Target, an RNA helicase from uncultured Oscillibacter sp. (possibly a single domain of it): MEITVRADEENKPDIKQYRLEADRGGKVDLMVRLLEIGGYDRVIAFCNTKNMTDRLTGLLVMKGISAECIHGDVQQRLREKVLSRFRAGEMRVLVATDVAARGLDIDDVDAVFNYDVPDETEYYIHRIGRTGRAKRHGVAFSLVSNFAEGIRLDEIAQNTKSDIERVAVSPEGALVPAPKGK

Starting design, a 70-residue minibinder: SDEDEKEYEEIYEELAKFLSDETIKAVIEFYEKELKKSTNPKIRKMAKIRIRVYKKNLERRKEEKEKKKQ

Computed backbone of the complex, before any changes:
């Protein structure tokens, strides 16, 4: 038996990174579907703007998913209180901008959603680092609804040397490989 | 406790400032449904506080819009 040089792969953060295609109106439905099949209890969803955090929060609660949003205009003290309630299980999804999440000790969530593909590589790294802590693998989903988001995500994958697997949800509720180009 | 209730009220009052009317209405409806479903006293208490705070916020917004038209 030969021990190959797999230490680099085994020492990497254990975060499974996925990309899924949705039309613009389908992102919330896709997210709800992923929450259902994965059974994730504490999830953070990142949006690029304050307006999108408001909109996603409203859409999630209309779909029966408890959610709260935070963004940069919320006082730091109150953002920390919301995080404490999230950790206690008082809502399933915390919806945030990158600015709001900065300086908050958000970690050990079950899944990260890039509801909006981040504008910069650094934001992607910080977003997905909220999951995948010592006791289990983490998972990150990036939802892509237009050509520009797809290009940005490809650039992020190259810049981070990340394996972002293209998948879709099968009718049976499994993640299956998706064709290239979507 | 009374201290927890005051803390919840503070949180929801501040968060409501940054939500659209549509999102506030959706949240109210969500927790009204939770009250019909749940018999857990803590869940019911939190739902009641959130409904009360968000309804007051929505009414204040309505009153401010009416005053501007006058």
């Amino acid at each position: 038996m030969e021990i190959t040089v797999r230490a680099d792969e085994e020492n990497k953060p254990d975060i499974k990174q996925y990309r899924l295609e949705a039309d613009r109106g389908g992102k919330v439905d896709l997210m709800v579907r992923l929450l259902e099949i994965g059974g994730y209890d504490r999830v953070i969803a990142f949006c690029n703007t304050k307006n999108m955090t408001d909109r996603l929060t409203g859409l999630l609660v209309m779909k029966g998913i408890s959610a709260e949003c935070i963004h940069g205009d919320v006082q730091q003290r109150l953002r920390e209180k919301v995080l404490s309630r999230f950790r206690a299980g008082e809502m399933r999804v915390l919806v945030a901008t990158d600015v709001a999440a900065r300086g908050l000790d958000i970690d050990d969530v079950d899944a990260v959603f890039n509801y909006d593909v981040p504008d910069e590589t650094e934001y992607y790294i910080h977003r997905i680092g909220r999951t995948g802590r010592a006791k289990r693998h983490g998972v990150a989903f990036s939802l892509v609804s237009n050509f520009a988001e797809g290009i940005r995500l490809d650039e992020i994958a190259q810049n981070t040397k990340s394996d972002i697997e293209r998948v879709a949800v099968s009718p049976e509720g499994a993640l299956v490989p998706a064709p290239k180009g979507k | 406790s009374d201290e927890d209730e005051k803390e919840y009220e503070e949180i929801y009052e501040e968060l409501a400032k940054f939500l659209s009317d549509e999102t506030i209405k959706a949240v109210i409806e969500f927790y009204e449904k939770e009250l019909k479903k749940s018999t857990n006293p803590k869940i019911r208490k939190m739902a009641k506080i959130r409904i009360r705070v968000y309804k007051k916020n929505l009414e204040r917004r309505k009153e401010e819009k009416e005053k501007k038209k006058q």

The site ran from the target helix bearing D54 and V61, across a short strand containing E68 and a loop containing H71 and V74, to the helix bearing L78, V82 and R85 and the nearby E90. The binder's first helix lay along the H71 to E90 side, and its second lay against the D54 helix.

All structures and outcomes here were computed, and these predictions, though plausible, have not been tested experimentally. Each variant was made from, and compared with, the best design up to that point, called the reference. Substitutions were always in the binder and were carried forward only where stated.

## Variant 1: positions 15 and 18

L15->Q with F18->Y ranked far lower than the reference. In the binder's first helix, L15 had rested against target V74 and V82, and F18 against target H71, D73 and V74. The variant could not be placed reliably on the target. Both substitutions added polar groups to a largely nonpolar contact, where shedding water was probably costly, but their effects could not be separated.

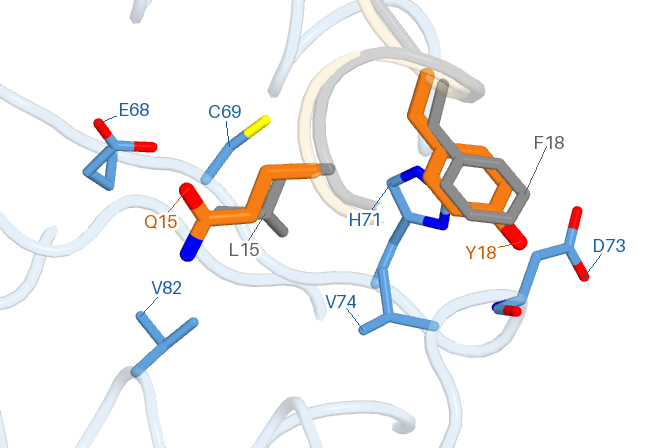
F18->Y and L15->Q overlaid on the reference pose near target H71, D73, V74 and V82, with old side chains in gray, new ones in orange and target residues in blue. Here and below, any dashes link polar atoms that lie close in one sampled model; the discussion ignores those that don't recur across predictions.

## Variant 2: positions 19 and 63

Combining L19->Q and E63->K left the ranking essentially unchanged. Binder position 19, in the loop after the first helix, only grazed target D54 and C69 as either leucine or glutamine. Position 63, in the third helix, had no lasting contact in either form. Binder L15 gained contact with target L78, while binder E7 lost its contact with target K81 and its salt bridge to target R85, suggesting that this bridge was dispensable.

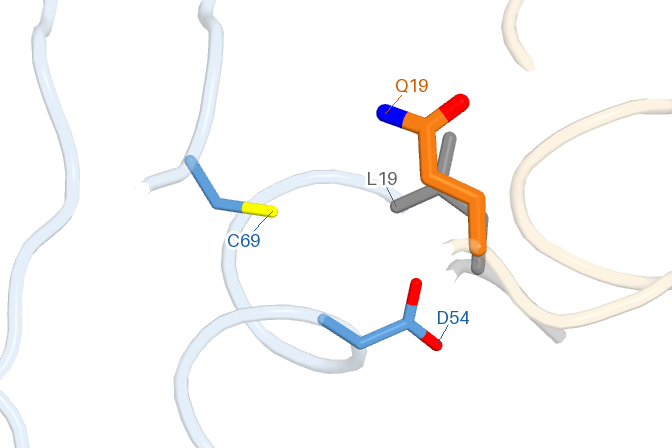
L19->Q beside target D54 and C69.

## Variant 3: positions 15 and 26

The pair L15->Q and A26->E was expected to hurt binding severely. No dependable pose emerged. Glutamine again replaced the leucine facing target V74 and V82, while glutamate put a larger, charged group in the second helix, where alanine had just brushed target G58, V61 and M62. The recurrence of L15->Q made it a suspect, though crowding at position 26 could also have contributed.

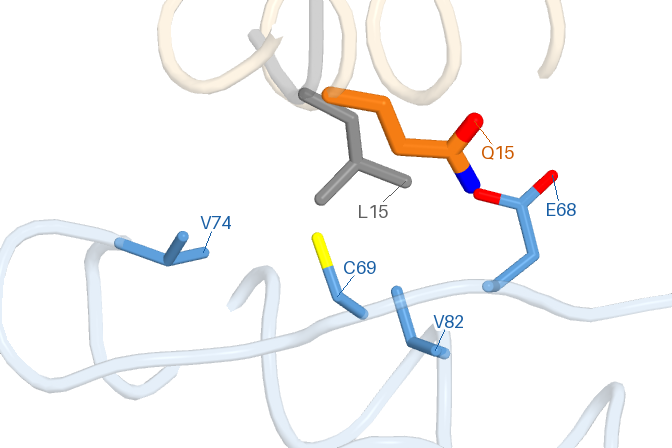
L15->Q overlaid on the reference pose, with target E68, C69, V74 and V82.

## Variant 4: position 12

On its own, Y12->Q made the modelled interaction much weaker. Both side chains at this first-helix position made only glancing contact with target E68, so the direct contacts did not explain the drop. Nearby, binder Y8 lost its hydrogen bond and packing with target E90, and binder E7 lost its salt bridge to target R85. The aromatic ring may have helped hold this stretch of helix in position.

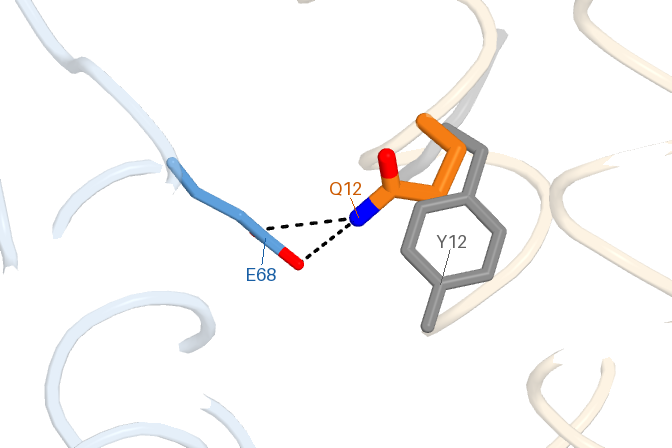
Y12->Q next to target E68.

## Variant 5: positions 7 and 14

A much lower rank followed E7->D and E14->K. In the first helix, E7 had touched target K81 and paired with target R85, and E14 had lain against target L78. The variant's placement was too uncertain to assign new contacts. Aspartate shortened the reach of one acid, and lysine brought positive charge toward a target helix already carrying R77, K81 and R85. Either could have been responsible.

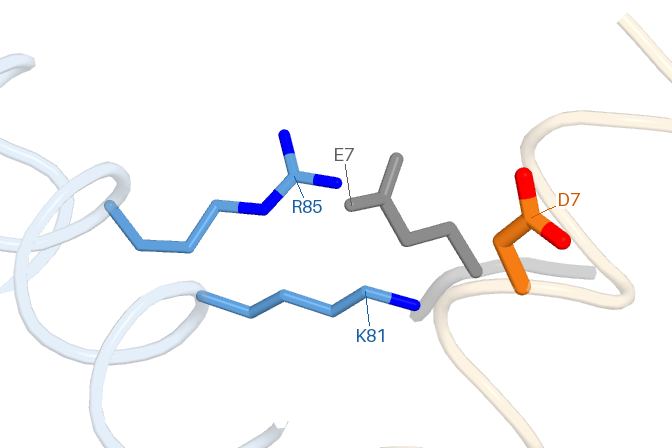
E7->D overlaid on the reference pose, with target K81 and R85.

## Variant 6: positions 8 and 15

With Y8->L and L15->F, the modelled interaction became far weaker. Binder Y8 had packed against and hydrogen-bonded to target R85 and E90, and leucine could not supply those side-chain hydrogen bonds. Phenylalanine kept position 15 nonpolar but may have been too bulky beside target V74 and V82. With no trustworthy pose and no separate test, both explanations remained tentative.

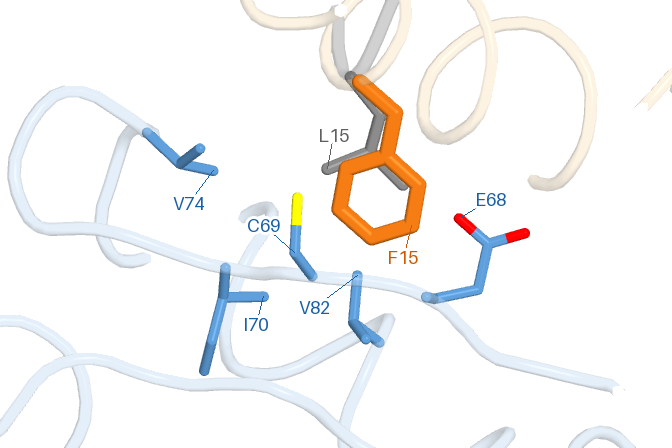
L15->F among target E68, C69, I70, V74 and V82.

## Variant 7: positions 15 and 19

L15->H together with L19->K fell far below the reference. The prediction did not settle on a clear binding mode. Histidine offered a polar ring where leucine had met target V74 and V82, and lysine added charge at the loop position skimming target D54 and C69. The earlier tolerance of glutamine at 19 pointed toward position 15, without clearing the lysine.

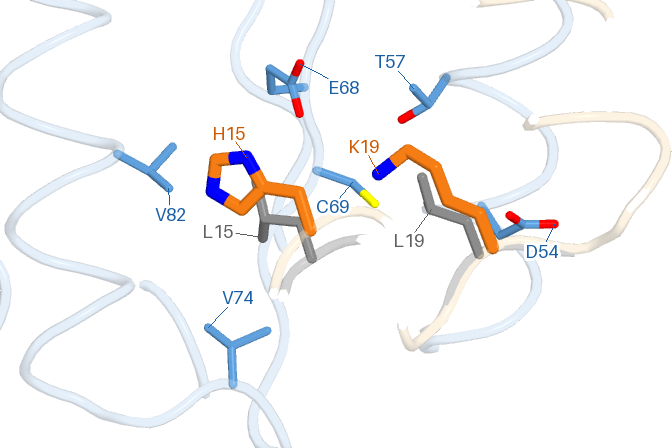
L15->H and L19->K overlaid on the reference pose, with target D54, T57, E68, C69, V74 and V82.

## Variant 8: position 14

The single substitution E14->D ranked lower. Aspartate kept the contact with target L78 and even formed a salt bridge to target R77. However, binder E7 lost its contacts with target K81 and R85, and binder R50 came close to the like-charged target R85. The shorter side chain may have shifted the binder unfavorably, and aspartate also generally supports a helix less well than glutamate.

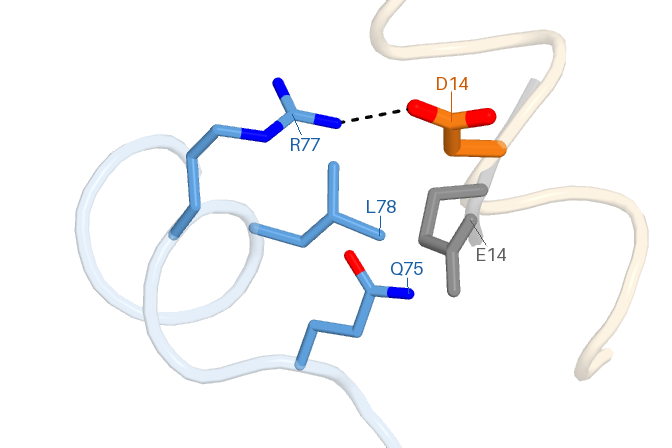
E14->D with target Q75, R77 and L78.

## Variant 9: position 14

E14->V was predicted to hurt binding greatly. Glutamate had lain against target L78, whereas the valine variant yielded no reliable arrangement. Although nonpolar, valine is short, branches close to the backbone and cannot pair with target R77. Together with the aspartate and lysine variants, this suggested that the position favored both length and negative charge.

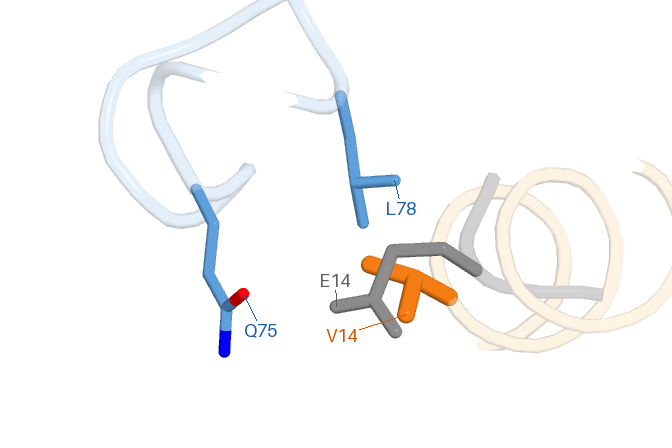
E14->V beside target Q75 and L78.

## Variant 10: positions 15 and 18

Introducing L15->F and F18->S weakened the modelled interaction sharply. The binder's position on the target became uncertain. Serine removed the broad ring that had covered target H71, D73 and V74, while phenylalanine added bulk facing target V74 and V82. A gap at one position, crowding at the other, or both could have disrupted the fit.

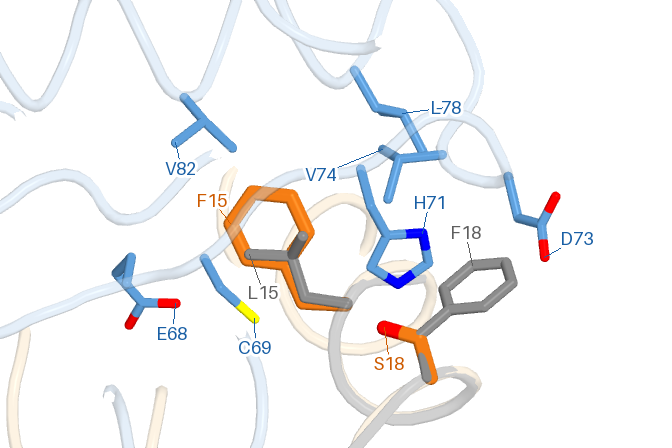
L15->F and F18->S overlaid on the reference pose, with target E68, C69, H71, D73, V74, L78 and V82.

## Variant 11: positions 8 and 19

Y8->F plus L19->M ranked below the reference. Lacking the tyrosine hydroxyl, F8 still leaned on target R85 but lost the hydrogen bonds to R85 and target E90, along with the packing against E90. Binder M19 made only marginal contact with target D54, and binder E7 lost its salt bridge to R85. The missing hydroxyl was a plausible cause, although it was not tested alone.

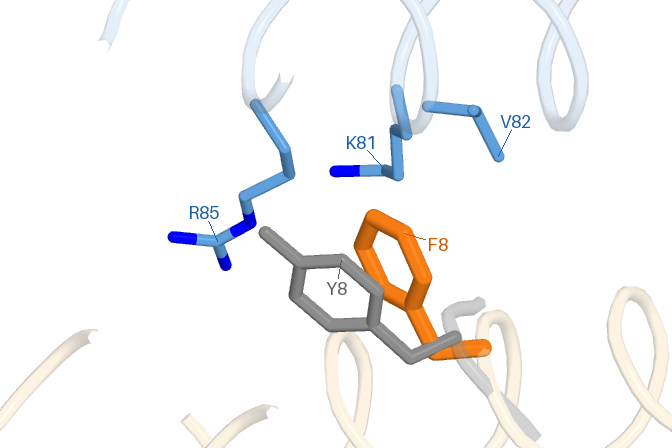
Y8->F near target K81, V82 and R85, with the reference binder overlaid on the variant's pose.

## Variant 12: positions 20 and 23

S20->Y and T23->H were together expected to hurt substantially. Binder S20, in the loop, had hydrogen-bonded to target D54 through its backbone and side chain. Binder T23, early in the second helix, had bonded to the backbone and side chain of D54 and fitted against target T57 and G58. The variant had no well-defined pose, probably because large rings could not reproduce the close approach of these small hydroxyl-bearing residues.

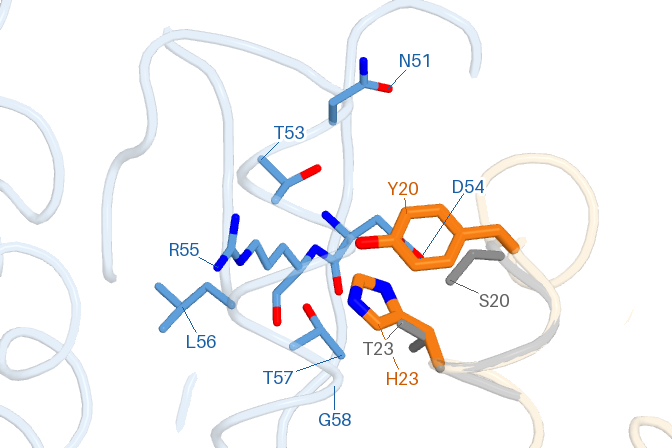
T23->H and S20->Y overlaid on the reference pose, with target N51 and T53 through G58.

## Variant 13: position 59

E59->A made no appreciable difference to the rank. Neither glutamate nor alanine at this position in the binder's third helix engaged the target consistently, and both suit a helix. The starting design remained the reference.

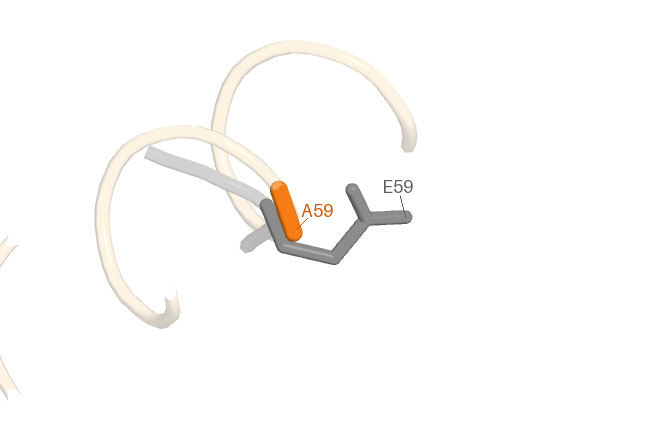
E59->A, with no target residue near enough to be drawn.

## Variant 14: positions 22 and 46

With E22->F and M46->W, the modelled interaction grew stronger, and this variant became the reference. Binder E22, in the second helix, had made no persistent contact, whereas F22 settled against target G58, L59 and M62. Glycine leaves room on a helix surface for a flat ring, and the flanking leucine and methionine offer nonpolar partners. In the third helix, M46 had touched target E90, but W46 had no regular contact.

Binder Y12 also gained packing against target E68 and hydrogen bonds to target E68 and R85. Binder E7 lost its packing against target K81 and its bridge to R85, and binder Y8 its packing against E90. The new F22 contacts were the most direct explanation for the gain, but neither substitution was isolated.

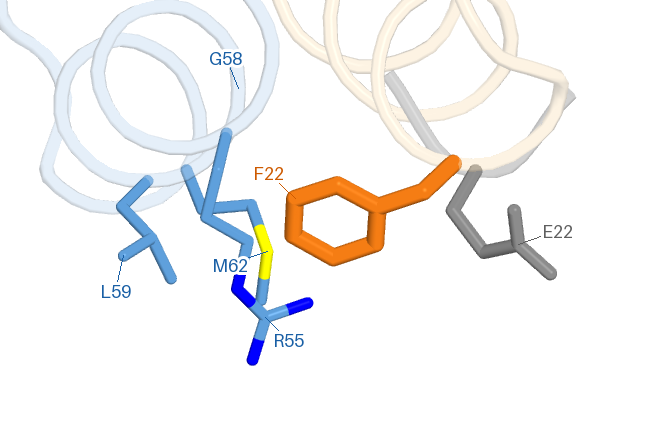
E22->F with target R55, G58, L59 and M62.

## Variant 15: position 27

V27->H ranked higher and was carried forward, with F22 and W46, as the new reference. Valine in the second helix had contacted only target V61. Histidine preserved that contact, reached target E68, and hydrogen-bonded to both E68 and the backbone of target A67. Its ring appeared well suited to a spot where a nonpolar helix face met a polar strand edge. Elsewhere, binder I11 gained contact with target R85, while binder Y12 gave up its hydrogen bonds to E68 and R85, and binder E7 lost a salt bridge to target K81.

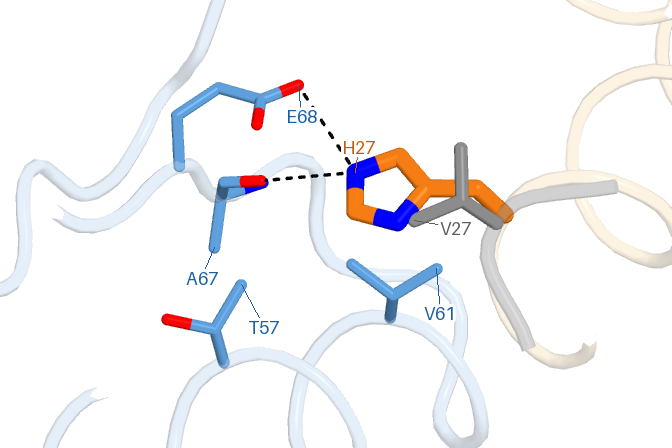
V27->H with target T57, V61, A67 and E68.

## Variant 16: positions 4 and 23

D4->W combined with T23->K produced a far weaker modelled interaction. No convincing pose was found. Binder D4, near the start of the first helix, had only brushed target R85, while T23 had hydrogen-bonded to target D54 and nestled against target T57 and G58. Despite a charge complementary to D54, lysine was probably too long for this space, in keeping with the earlier histidine variant. An effect of the tryptophan could not be excluded.

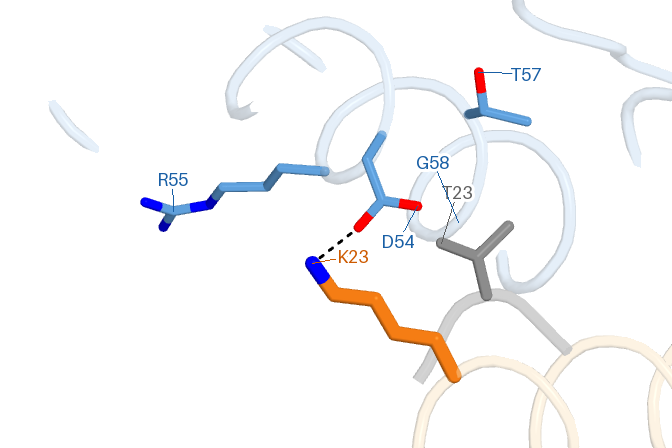
T23->K beside target D54, R55, T57 and G58.

## Variant 17: positions 8 and 18

The substitutions Y8->D and F18->L lowered the rank, and the reference was retained. Binder D8 traded tyrosine's packing against target E90 for a salt bridge to target R85, and binder L18 still touched target H71, D73 and V74. Binder E7, Y12 and W46 gained contacts with target K81, R85 and E90, respectively. However, binder I11 lost contact with R85, binder Y12 lost its packing against target E68, and binder H27 lost its hydrogen bond to E68. The new salt bridges apparently did not offset these losses and the removal of both aromatic rings.

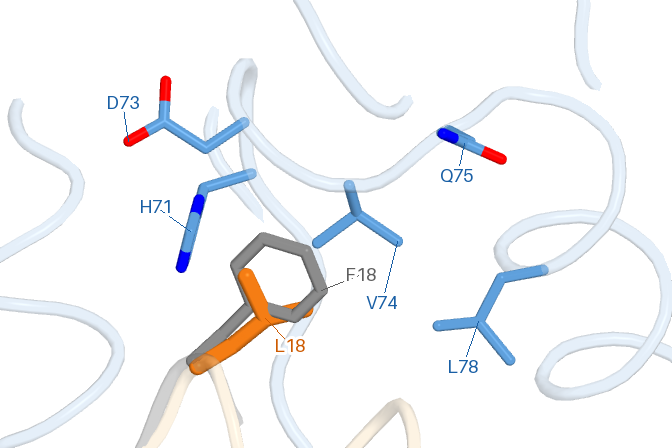
F18->L with target H71, D73, V74, Q75 and L78.

## Final design and the target's preferences

The best design was variant 15, carrying E22->F, V27->H and M46->W. It ranked far higher than the starting design, and its interface was predicted with confidence.

Final sequence: SDEDEKEYEEIYEELAKFLSDFTIKAHIEFYEKELKKSTNPKIRKWAKIRIRVYKKNLERRKEEKEKKKQ

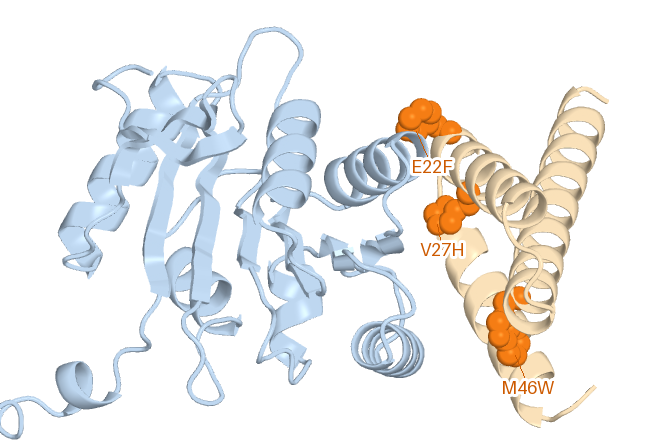
The whole final complex, with the target in pale blue, the binder in pale orange and side chains that differ from the start as orange spheres.

Along the binder's first helix, the predictions favored nonpolar side chains: I11 against target K81 and R85, L15 against target L78 and V82, and F18 over target H71, D73 and V74. Every variant altering position 15 ranked far lower, although each carried a second substitution. Around these residues, the favored choices were tyrosines at 8 and 12, facing target E90 and E68, and glutamate at 14, which lay against target L78 and paired with target R77.

In the loop and second helix, the predictions favored the small hydrogen-bonding S20 and T23 at target D54, an aromatic ring at 22 over target G58, L59 and M62, and histidine at 27 linking target V61 to A67 and E68. Binder A26 and F30 completed the packing around target V61, and binder R50 formed a salt bridge to target E68. Positions 59 and 63 tolerated the changes tried, and W46 had no demonstrated role of its own.

The predictions argued against polar or bulkier residues at 15, large side chains at 20 and 23, shortening or reversing the charge at 14, and replacing the aromatics at 8, 12 and 18. An added salt bridge was not enough to raise the rank. The favored variants instead extended the second helix's contact with the target while leaving the first helix's side chains in place.